# A nanobody against a CheX-like domain

The target is a chemotaxis phosphatase CheX-like domain-containing protein from Geobacteraceae.

Target sequence: MICKEILGQLNTTEEQLVELLDHDVREIFSTMVAAEISPSQPAVTVKKFKDCVTAMVGFAGNYNGMISINTPQKLAMAFASQMLGMEITECDDDVRDGLGEIANMIGGSFKHHFVTDGREVRLSTPSVISGDEYVMNVGSIPDTLTLMFEFNGENFMISVYLEAGE

Starting nanobody, numbered sequentially along the chain: QVQLQESGGGLVQAGDSLRLSCTTSGSTSRIFIMGWFRQAPGEEREFGASIARTGRTKYADSVKGRFTISRDNAKNTVYLQMNSLKAEDTAVYYCAADLTLRSSIDNDADYWGQGTQVTVSS

Co-folded model of the target and the binder:
């Protein structure tokens, strides 16, 4: 599906989408994670991950898509530590659940901006993986937008894929 | 394919400065992080410094405060400015590039240069 056509149906531009995601993501991190992350930078999509956590939320309806967060485990642990108010010393289920909740909040915020009258976009439950080394082909889809953020000297990425629904 | 070419090595005296360059070519748009490693004779290759595409840097404790890594994205070149050189800095210096999202580049980086010799005499 052509990204420009879906942007037209959403009555937006890629530049406006970037500004919206940057604002929403930083607001979510500030309010729900107590983390002041950097303003976003455009990034190329990365396919290979080492000592990372990936959380994904899909949506389907008027528009289909996926939002993913890719982050080093060290940074995901910092996010979970701040959300829970406790020291986190390993990438466990609390860390994965925390990142999944962040993905869910970003998905919900994105959905809120683009729901049309009479129809809704439904969110999936989060899918979360972590591992020593893995390859993801999701980020090679041509209609993917990837933004990079920084916190605590580490980089993480948020990717959005969109296509027209049925 | 990514190719890395180091330059700028040589013989210097203790206390001198030296700047190494690493120029990348090929499919460079996907490089996330670049780094400098060094290997003294009979030792394992060790991390020196790294720089992410965003400019975020990291340094090994042994070089912190003396070495500075920088990047010129328009020239596809990463630099290592080495100041206050010591005899223990004598090593072959390797440029490395990684297309992997990770906290720190390591000895399993995706691409490596051929190395450039730095010799520091007293």
């Amino acid at each position: 599906m052509i990204c420009k056509e879906i942007l037209g149906q959403l009555n937006t531009t890629e530049e406006q989408l970037v500004e919206l995601l940057d604002h929403d993501v930083r607001e979510i991190f500030s309010t729900m994670v107590a983390a002041e992350i950097s303003p976003s930078q455009p990034a190329v999509t990365v396919k290979k991950f080492k000592d990372c956590v990936t959380a994904m939320v899909g949506f389907a309806g008027n528009y289909n898509g996926m939002i993913s967060i890719n982050t080093p485990q060290k940074l995901a642990m910092a996010f979970a530590s701040q959300m829970l108010g406790m020291e986190i010393t390993e990438c466990d289920d609390d860390v994965r659940d925390g990142l999944g909740e962040i993905a869910n909040m970003i998905g919900g915020s994105f959905k809120h901006h683009f729901v049309t009258d009479g129809r809704e976009v439904r969110l999936s439950t989060p899918s979360v993986i972590s591992g020593d080394e893995y390859v993801m082909n999701v980020g090679s889809i041509p209609d993917t937008l990837t933004l990079m953020f920084e916190f605590n000297g580490e980089n993480f990425m948020i990717s959005v894929y969109l296509e027209a629904g049925e | 394919q990514v190719q890395l070419q180091e330059s700028g090595g040589g013989l210097v005296q203790a206390g001198d400065s030296l700047r190494l360059s690493c120029t990348t070519s090929g499919s460079t748009s996907r490089i996330f992080i670049m780094g400098w490693f060094r290997q003294a004779p009979g030792e394992e290759r060790e991390f020196g410094a790294s720089i992410a595409r965003t400019g975020r840097t990291k340094y090994a404790d042994s070089v912190k405060g003396r070495f500075t890594i920088s990047r010129d994205n328009a020239k596809n070149t990463v630099y290592l400015q080495m100041n206050s050189l010591k005899a223990e800095d004598t090593a072959v210096y390797y440029c490395a590039a990684d297309l992997t999202l990770r906290s720190s580049i390591d000895n399993d980086a995706d691409y490596w240069g051929q190395g450039t010799q730095v010799t520091v005499s007293s």

The structures and binding effects described here, however plausible, are computed predictions rather than measurements.

## Step 1: Leu99→Met

With Leu99→Met, the modelled complex seems more tightly bound. In the binder's CDR3, either side chain only grazes the target's Val46 and Lys48. Elsewhere, the binder's Lys58 comes near the target's Lys74, a pairing of like charges. These contacts do not explain the gain. The variant becomes the parent.

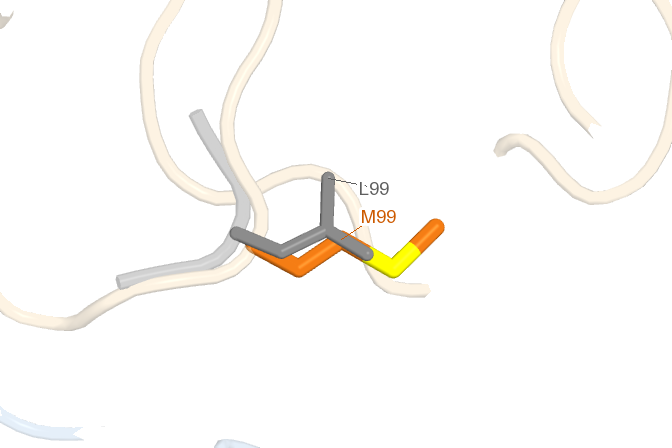
Leu99→Met, with the old side chain gray and the new one orange; target residues, blue in the close-ups, are too distant to be drawn here. These views use one predicted model apiece and draw its polar contacts as dashes; a bond that most other predictions lack is treated as absent in the text.

## Step 2: Leu101→Ile

Modeling suggests that, upon Leu101→Ile, the binder loses much of its affinity. In the parent, this CDR3 leucine forms backbone-to-backbone hydrogen bonds with the target's Lys48 and Lys50 and rests against Phe49, Cys52 and Asn70. The variant cannot be placed reliably. Isoleucine is equally hydrophobic but branches nearer the backbone, which may spoil a close fit. Leu101 stays.

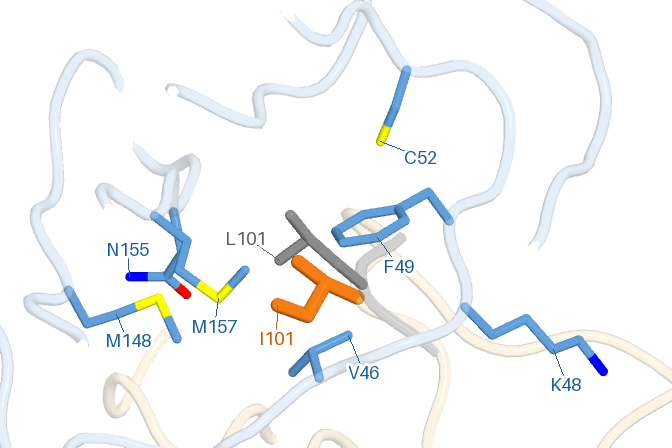
Leu101→Ile, laid onto the parent's pose, among target residues including Lys48, Phe49, Cys52 and Met148.

## Step 3: Arg102→Val

Once Arg102→Val is introduced, the predicted interaction weakens sharply. The CDR3 arginine lies against the target's Lys50 despite their shared positive charge. Valine removes that charge, yet no dependable binding arrangement emerges. The long arginine side chain may contribute more through packing than it costs in repulsion, and it is retained.

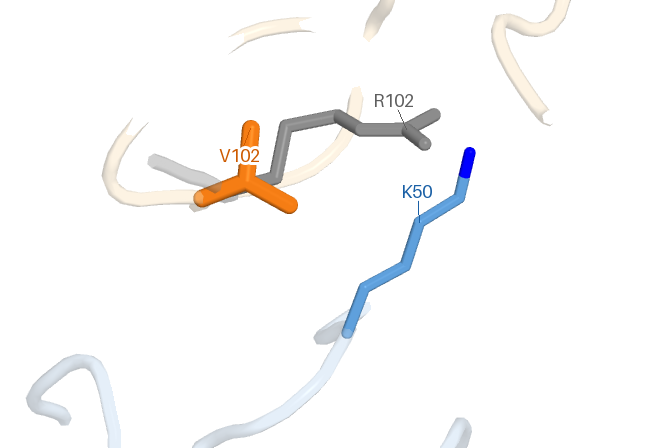
Arg102→Val beside the target's Lys50.

## Step 4: Phe32→Thr

With Phe32→Thr, the complex is predicted to be more loosely bound. The CDR1 ring packs against the target's Asn155, whereas threonine merely brushes Val44. In CDR2, Thr54 loses its hold on Asn155 and Arg56 leaves Gly153. A new salt bridge from the binder's Asp98 to Lys50 and extra packing by Leu101 do not compensate. Threonine is perhaps too small or polar here, and the parent stands.

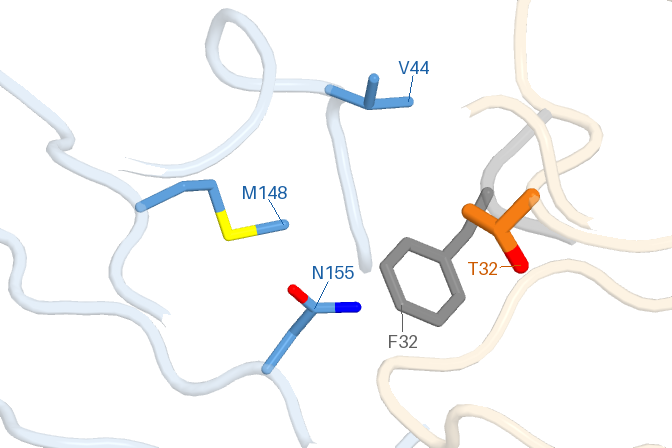
Phe32→Thr with the target's Val44, Met148 and Asn155.

## Step 5: Ser103→Pro

In the model, Ser103→Pro costs the binder a great deal of affinity. The CDR3 serine donates a hydrogen bond to the target's Glu154, and the proline variant finds no convincing pose. Proline has neither a hydroxyl nor a backbone NH to offer, and its ring may also distort the loop. The serine is kept.

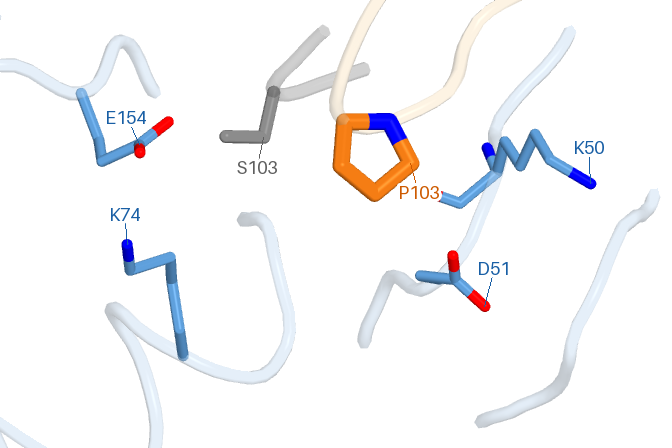
Ser103→Pro, laid onto the parent's pose, near the target's Lys50, Asp51, Lys74 and Glu154.

## Step 6: Ala52→Leu

Once Ala52→Leu is made, the computed interaction weakens. At this CDR2 position, leucine makes only the same marginal contact with the target's Asn155 as alanine, while the binder's Thr54 stops packing against that residue. The extra bulk appears to disturb a neighbor without adding anything useful. The substitution is dropped.

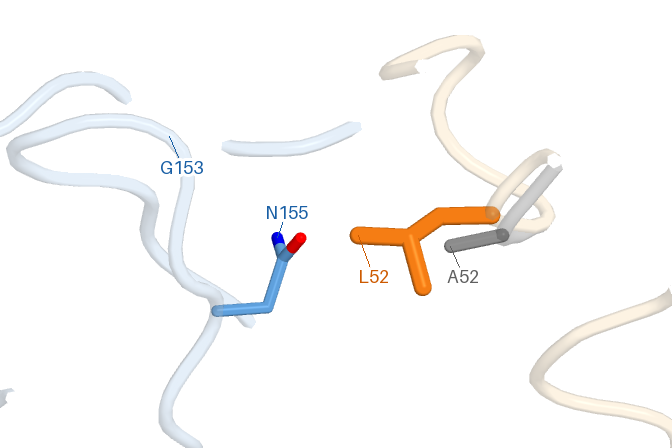
Ala52→Leu near the target's Gly153 and Asn155.

## Step 7: Ser103→Tyr

With Ser103→Tyr, the modelled complex seems far more loosely bound, and its geometry becomes uncertain. Tyrosine keeps a hydroxyl but carries it on a large ring, probably too far out to reproduce the serine's bond to the target's Glu154. Taken with proline, this suggests a need for a small, well-placed donor. The parent is unchanged.

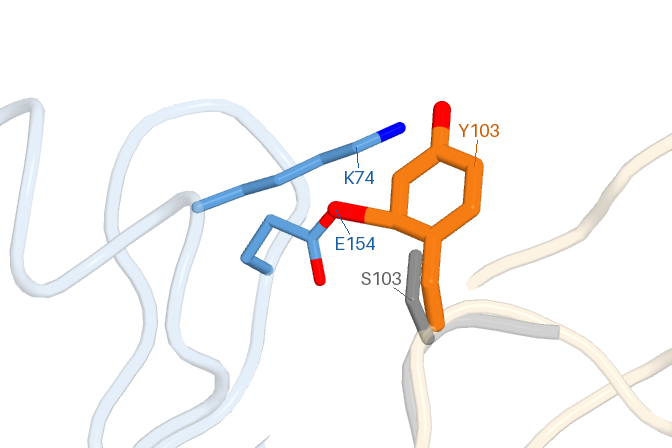
Ser103→Tyr with the target's Lys74 and Glu154.

## Step 8: Leu101→Trp

Modeling suggests that, upon Leu101→Trp, affinity falls steeply. No reliable pose is found, so the new contacts are unknown. The indole may simply be too large for the space leucine fills beside the target's Phe49, Cys52 and Asn70. As with isoleucine, hydrophobicity without the matching shape seems insufficient, and leucine remains.

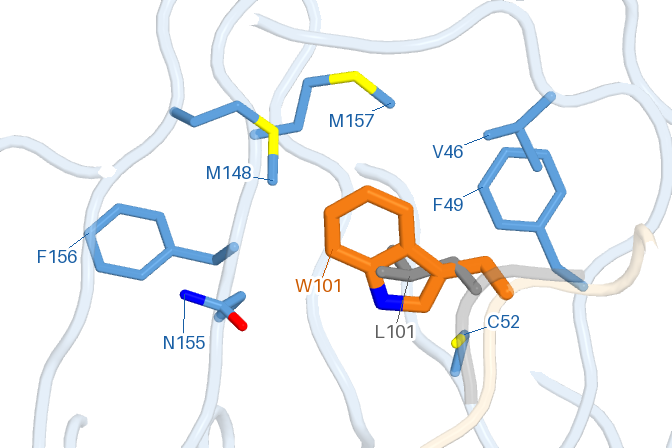
Leu101→Trp among target residues including Phe49, Cys52, Met148 and Met157.

## Step 9: Arg102→Ser

Once Arg102→Ser is introduced, the predicted interaction is greatly weakened, again without a trustworthy pose. Polar serine fares no better than nonpolar valine in replacing the contact with the target's Lys50. Both are short, which supports a role for arginine's length, although an effect on the shape of CDR3 is also possible. Arg102 stays.

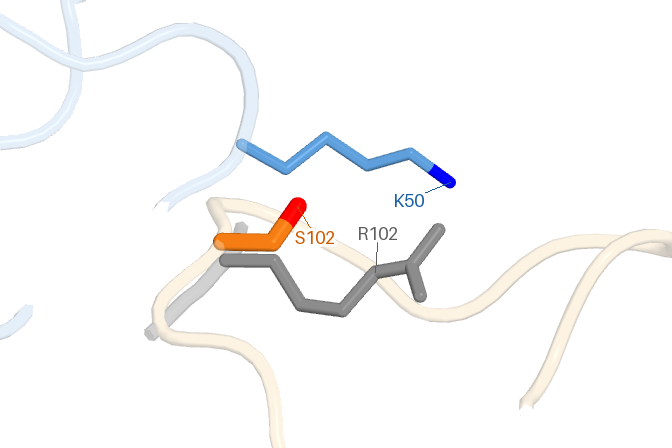
Arg102→Ser beside the target's Lys50.

## Step 10: Arg56→Asp

With Arg56→Asp, the modelled complex seems about as tightly bound as before. The CDR2 arginine packs against the target's Gly153 and Glu154 and hydrogen-bonds to Asn155. Aspartate instead lies against the similarly charged Glu150, while the binder's Lys58 moves away from the target's Lys74. The changes may offset one another, or this position may contribute little. The parent keeps its arginine.

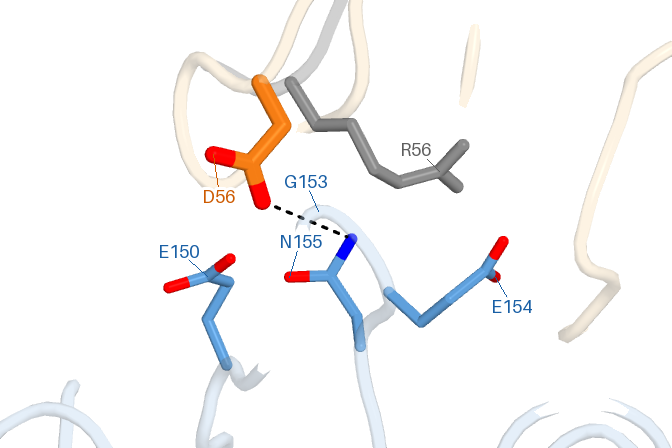
Arg56→Asp with the target's Glu150, Gly153, Glu154 and Asn155.

## Step 11: Thr54→Asn

Upon Thr54→Asn, the binder is predicted to lose affinity. The CDR2 threonine packs against the target's Ser40 and Asn155 and hydrogen-bonds to the latter. Asparagine gives up the Asn155 packing but keeps that bond and adds others to Ser40 and Glu150, while the binder's Arg56 gains a salt bridge to Glu150. The contacts look richer and do not readily explain the loss, though polar groups pay a price for shedding water. Thr54 is retained.

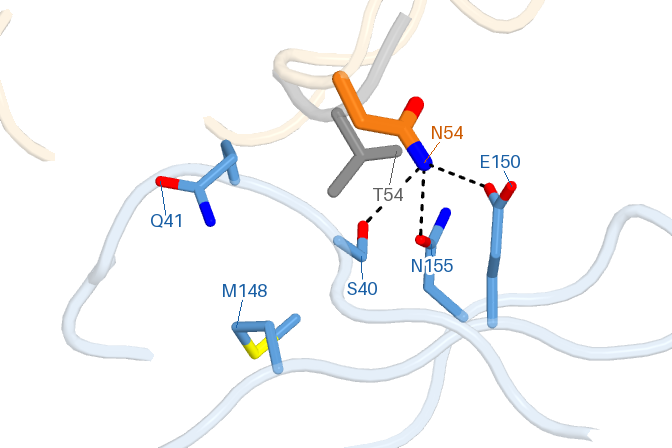
Thr54→Asn among the target's Ser40, Gln41, Met148, Glu150 and Asn155.

## Step 12: Arg30→Ala

Once Arg30→Ala is in place, the computed interaction strengthens. The CDR1 arginine presses against the target's Lys47, positive against positive, whereas alanine just skims Val44. The binder's Phe32 now packs against Val44, and Arg53 trades its own Val44 contact for hydrogen bonds to the backbone of Ser40 and Pro42. Thr54 lets go of Asn155. Relief of repulsion plausibly allows the loops to settle differently. This variant is the new parent.

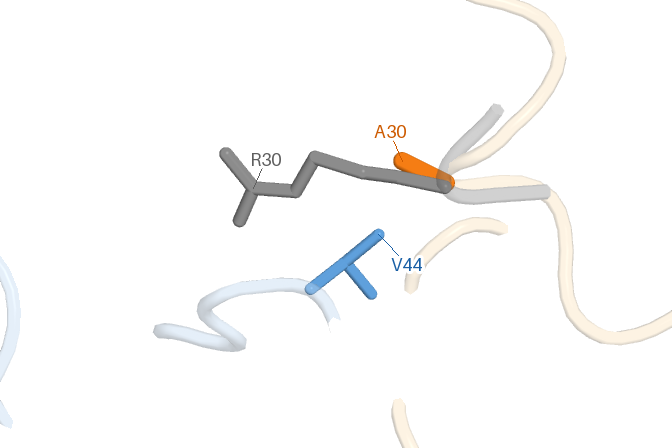
Arg30→Ala near the target's Val44, with the old binder laid onto the new pose.

## Step 13: Phe32→Ile

With Phe32→Ile, the complex is predicted to be more tightly bound. In the current parent, the ring packs against the target's Val44, Val46, Met148 and Asn155. Isoleucine touches the same residues only lightly, while the binder's Leu101 gains contact with Thr71. A slimmer side chain may let CDR3 seat better while remaining larger and more hydrophobic than threonine, which was tried in an earlier parent. Ile32 is carried forward.

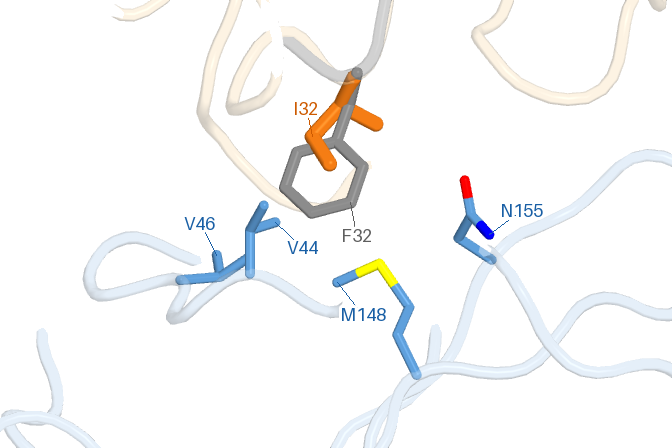
Phe32→Ile with the target's Val44, Val46, Met148 and Asn155.

## Step 14: Ala52→Leu

Modeling suggests that, upon Ala52→Leu in this parent, the binder loses a large part of its affinity. Alanine scarcely reaches the target's Gly153, whereas leucine packs against Gly153, Glu154 and Asn155. The binder's Ala30, Ile32 and Arg56 also gain packing, but Arg53 loses its hydrogen bonds to Ser40 and Pro42. As in step 6, bulk here appears to dislodge a CDR2 neighbor. Alanine stays.

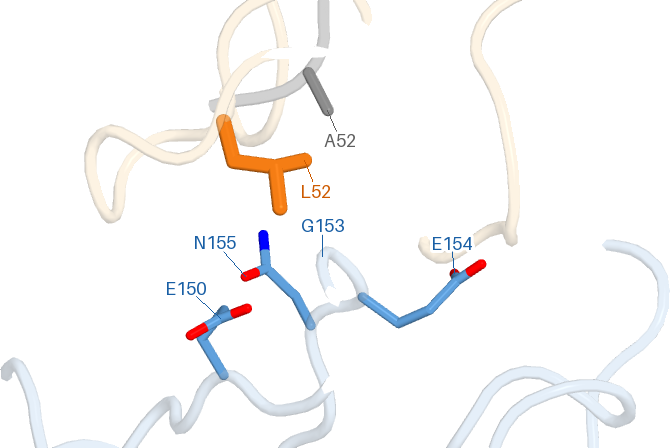
Ala52→Leu with the target's Glu150, Gly153, Glu154 and Asn155.

## Step 15: Thr54→Asn

Once Thr54→Asn is introduced into this parent, the predicted interaction weakens markedly. Threonine now nestles against the target's Glu150, Gly153 and Glu154 and hydrogen-bonds to the Gly153 backbone. Asparagine lacks that bond and lies against Ser40 and Glu150, and the binder's Arg53 gains packing but loses its bonds to Ser40. Threonine's compact shape seems to suit CDR2 better in both parents, and it is kept.

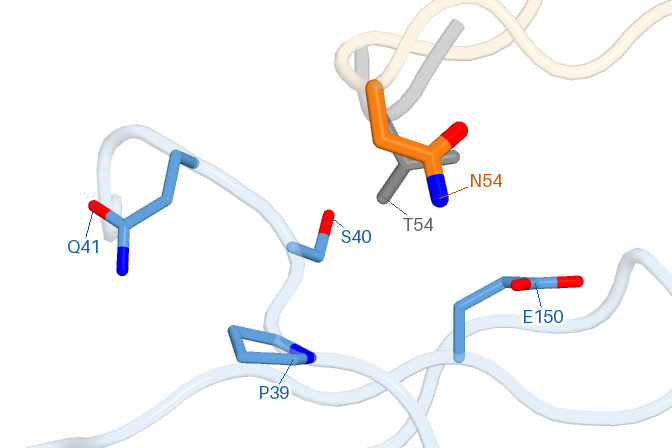
Thr54→Asn near the target's Pro39, Ser40, Gln41 and Glu150, with the old binder laid onto the new pose.

## Step 16: Arg53→Ser

With Arg53→Ser, the modelled complex seems more loosely bound. The CDR2 arginine hydrogen-bonds to the target's Ser40 and to the backbone of Ser40 and Pro42, and packs against Asn155. Serine bonds only to Asn155, presumably being too short to reach the Ser40 loop, and the binder's Thr54 loses contact with Glu154. The substitution is not adopted.

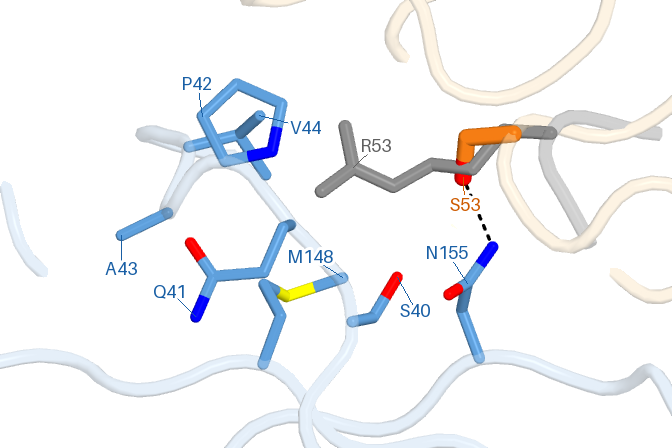
Arg53→Ser with target residues including Ser40, Pro42, Val44 and Asn155.

## The resulting design

The best design is that of step 13, carrying Arg30→Ala + Phe32→Ile + Leu99→Met. It is predicted to bind far better than the starting nanobody, with a confidently modelled interface.

Final sequence: QVQLQESGGGLVQAGDSLRLSCTTSGSTSAIIIMGWFRQAPGEEREFGASIARTGRTKYADSVKGRFTISRDNAKNTVYLQMNSLKAEDTAVYYCAADMTLRSSIDNDADYWGQGTQVTVSS

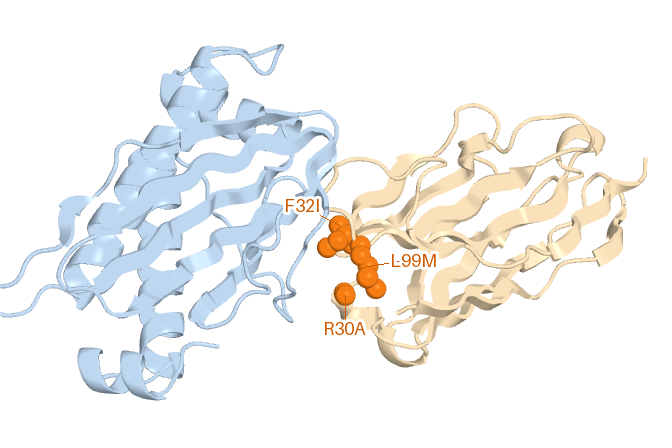
The whole final complex, with the target pale blue, the binder pale orange and the side chains that differ from the start as orange spheres.

## What this target wants

The predictions favor a CDR3 that runs along the target's strand from Lys48 to Lys50. The binder's Thr100 packs there, Leu101 pairs backbones and fits beside Phe49 and Cys52, and Asp108 forms a salt bridge with Lys50. Leucine at 101, a long arginine at 102 and a small serine at 103, bonded to the target's Glu154, appear essential, since every replacement tried loses a reliable pose. Methionine is preferred to leucine at 99, for unclear reasons.

In CDR2, the models favor a small residue at 52, an arginine at 53 that reaches the target's Ser40 and Pro42, and threonine at 54 beside Gly153. Position 56 appears more tolerant. In CDR1, they favor a small, neutral residue at 30 and a medium-sized hydrophobic one at 32.

The predictions argue against bulk at 52, asparagine at 54, threonine at 32 and an arginine at 30 facing the target's Lys47. They also caution against removing every like-charge pair or simply adding contacts, because fit across the whole interface seems to matter more.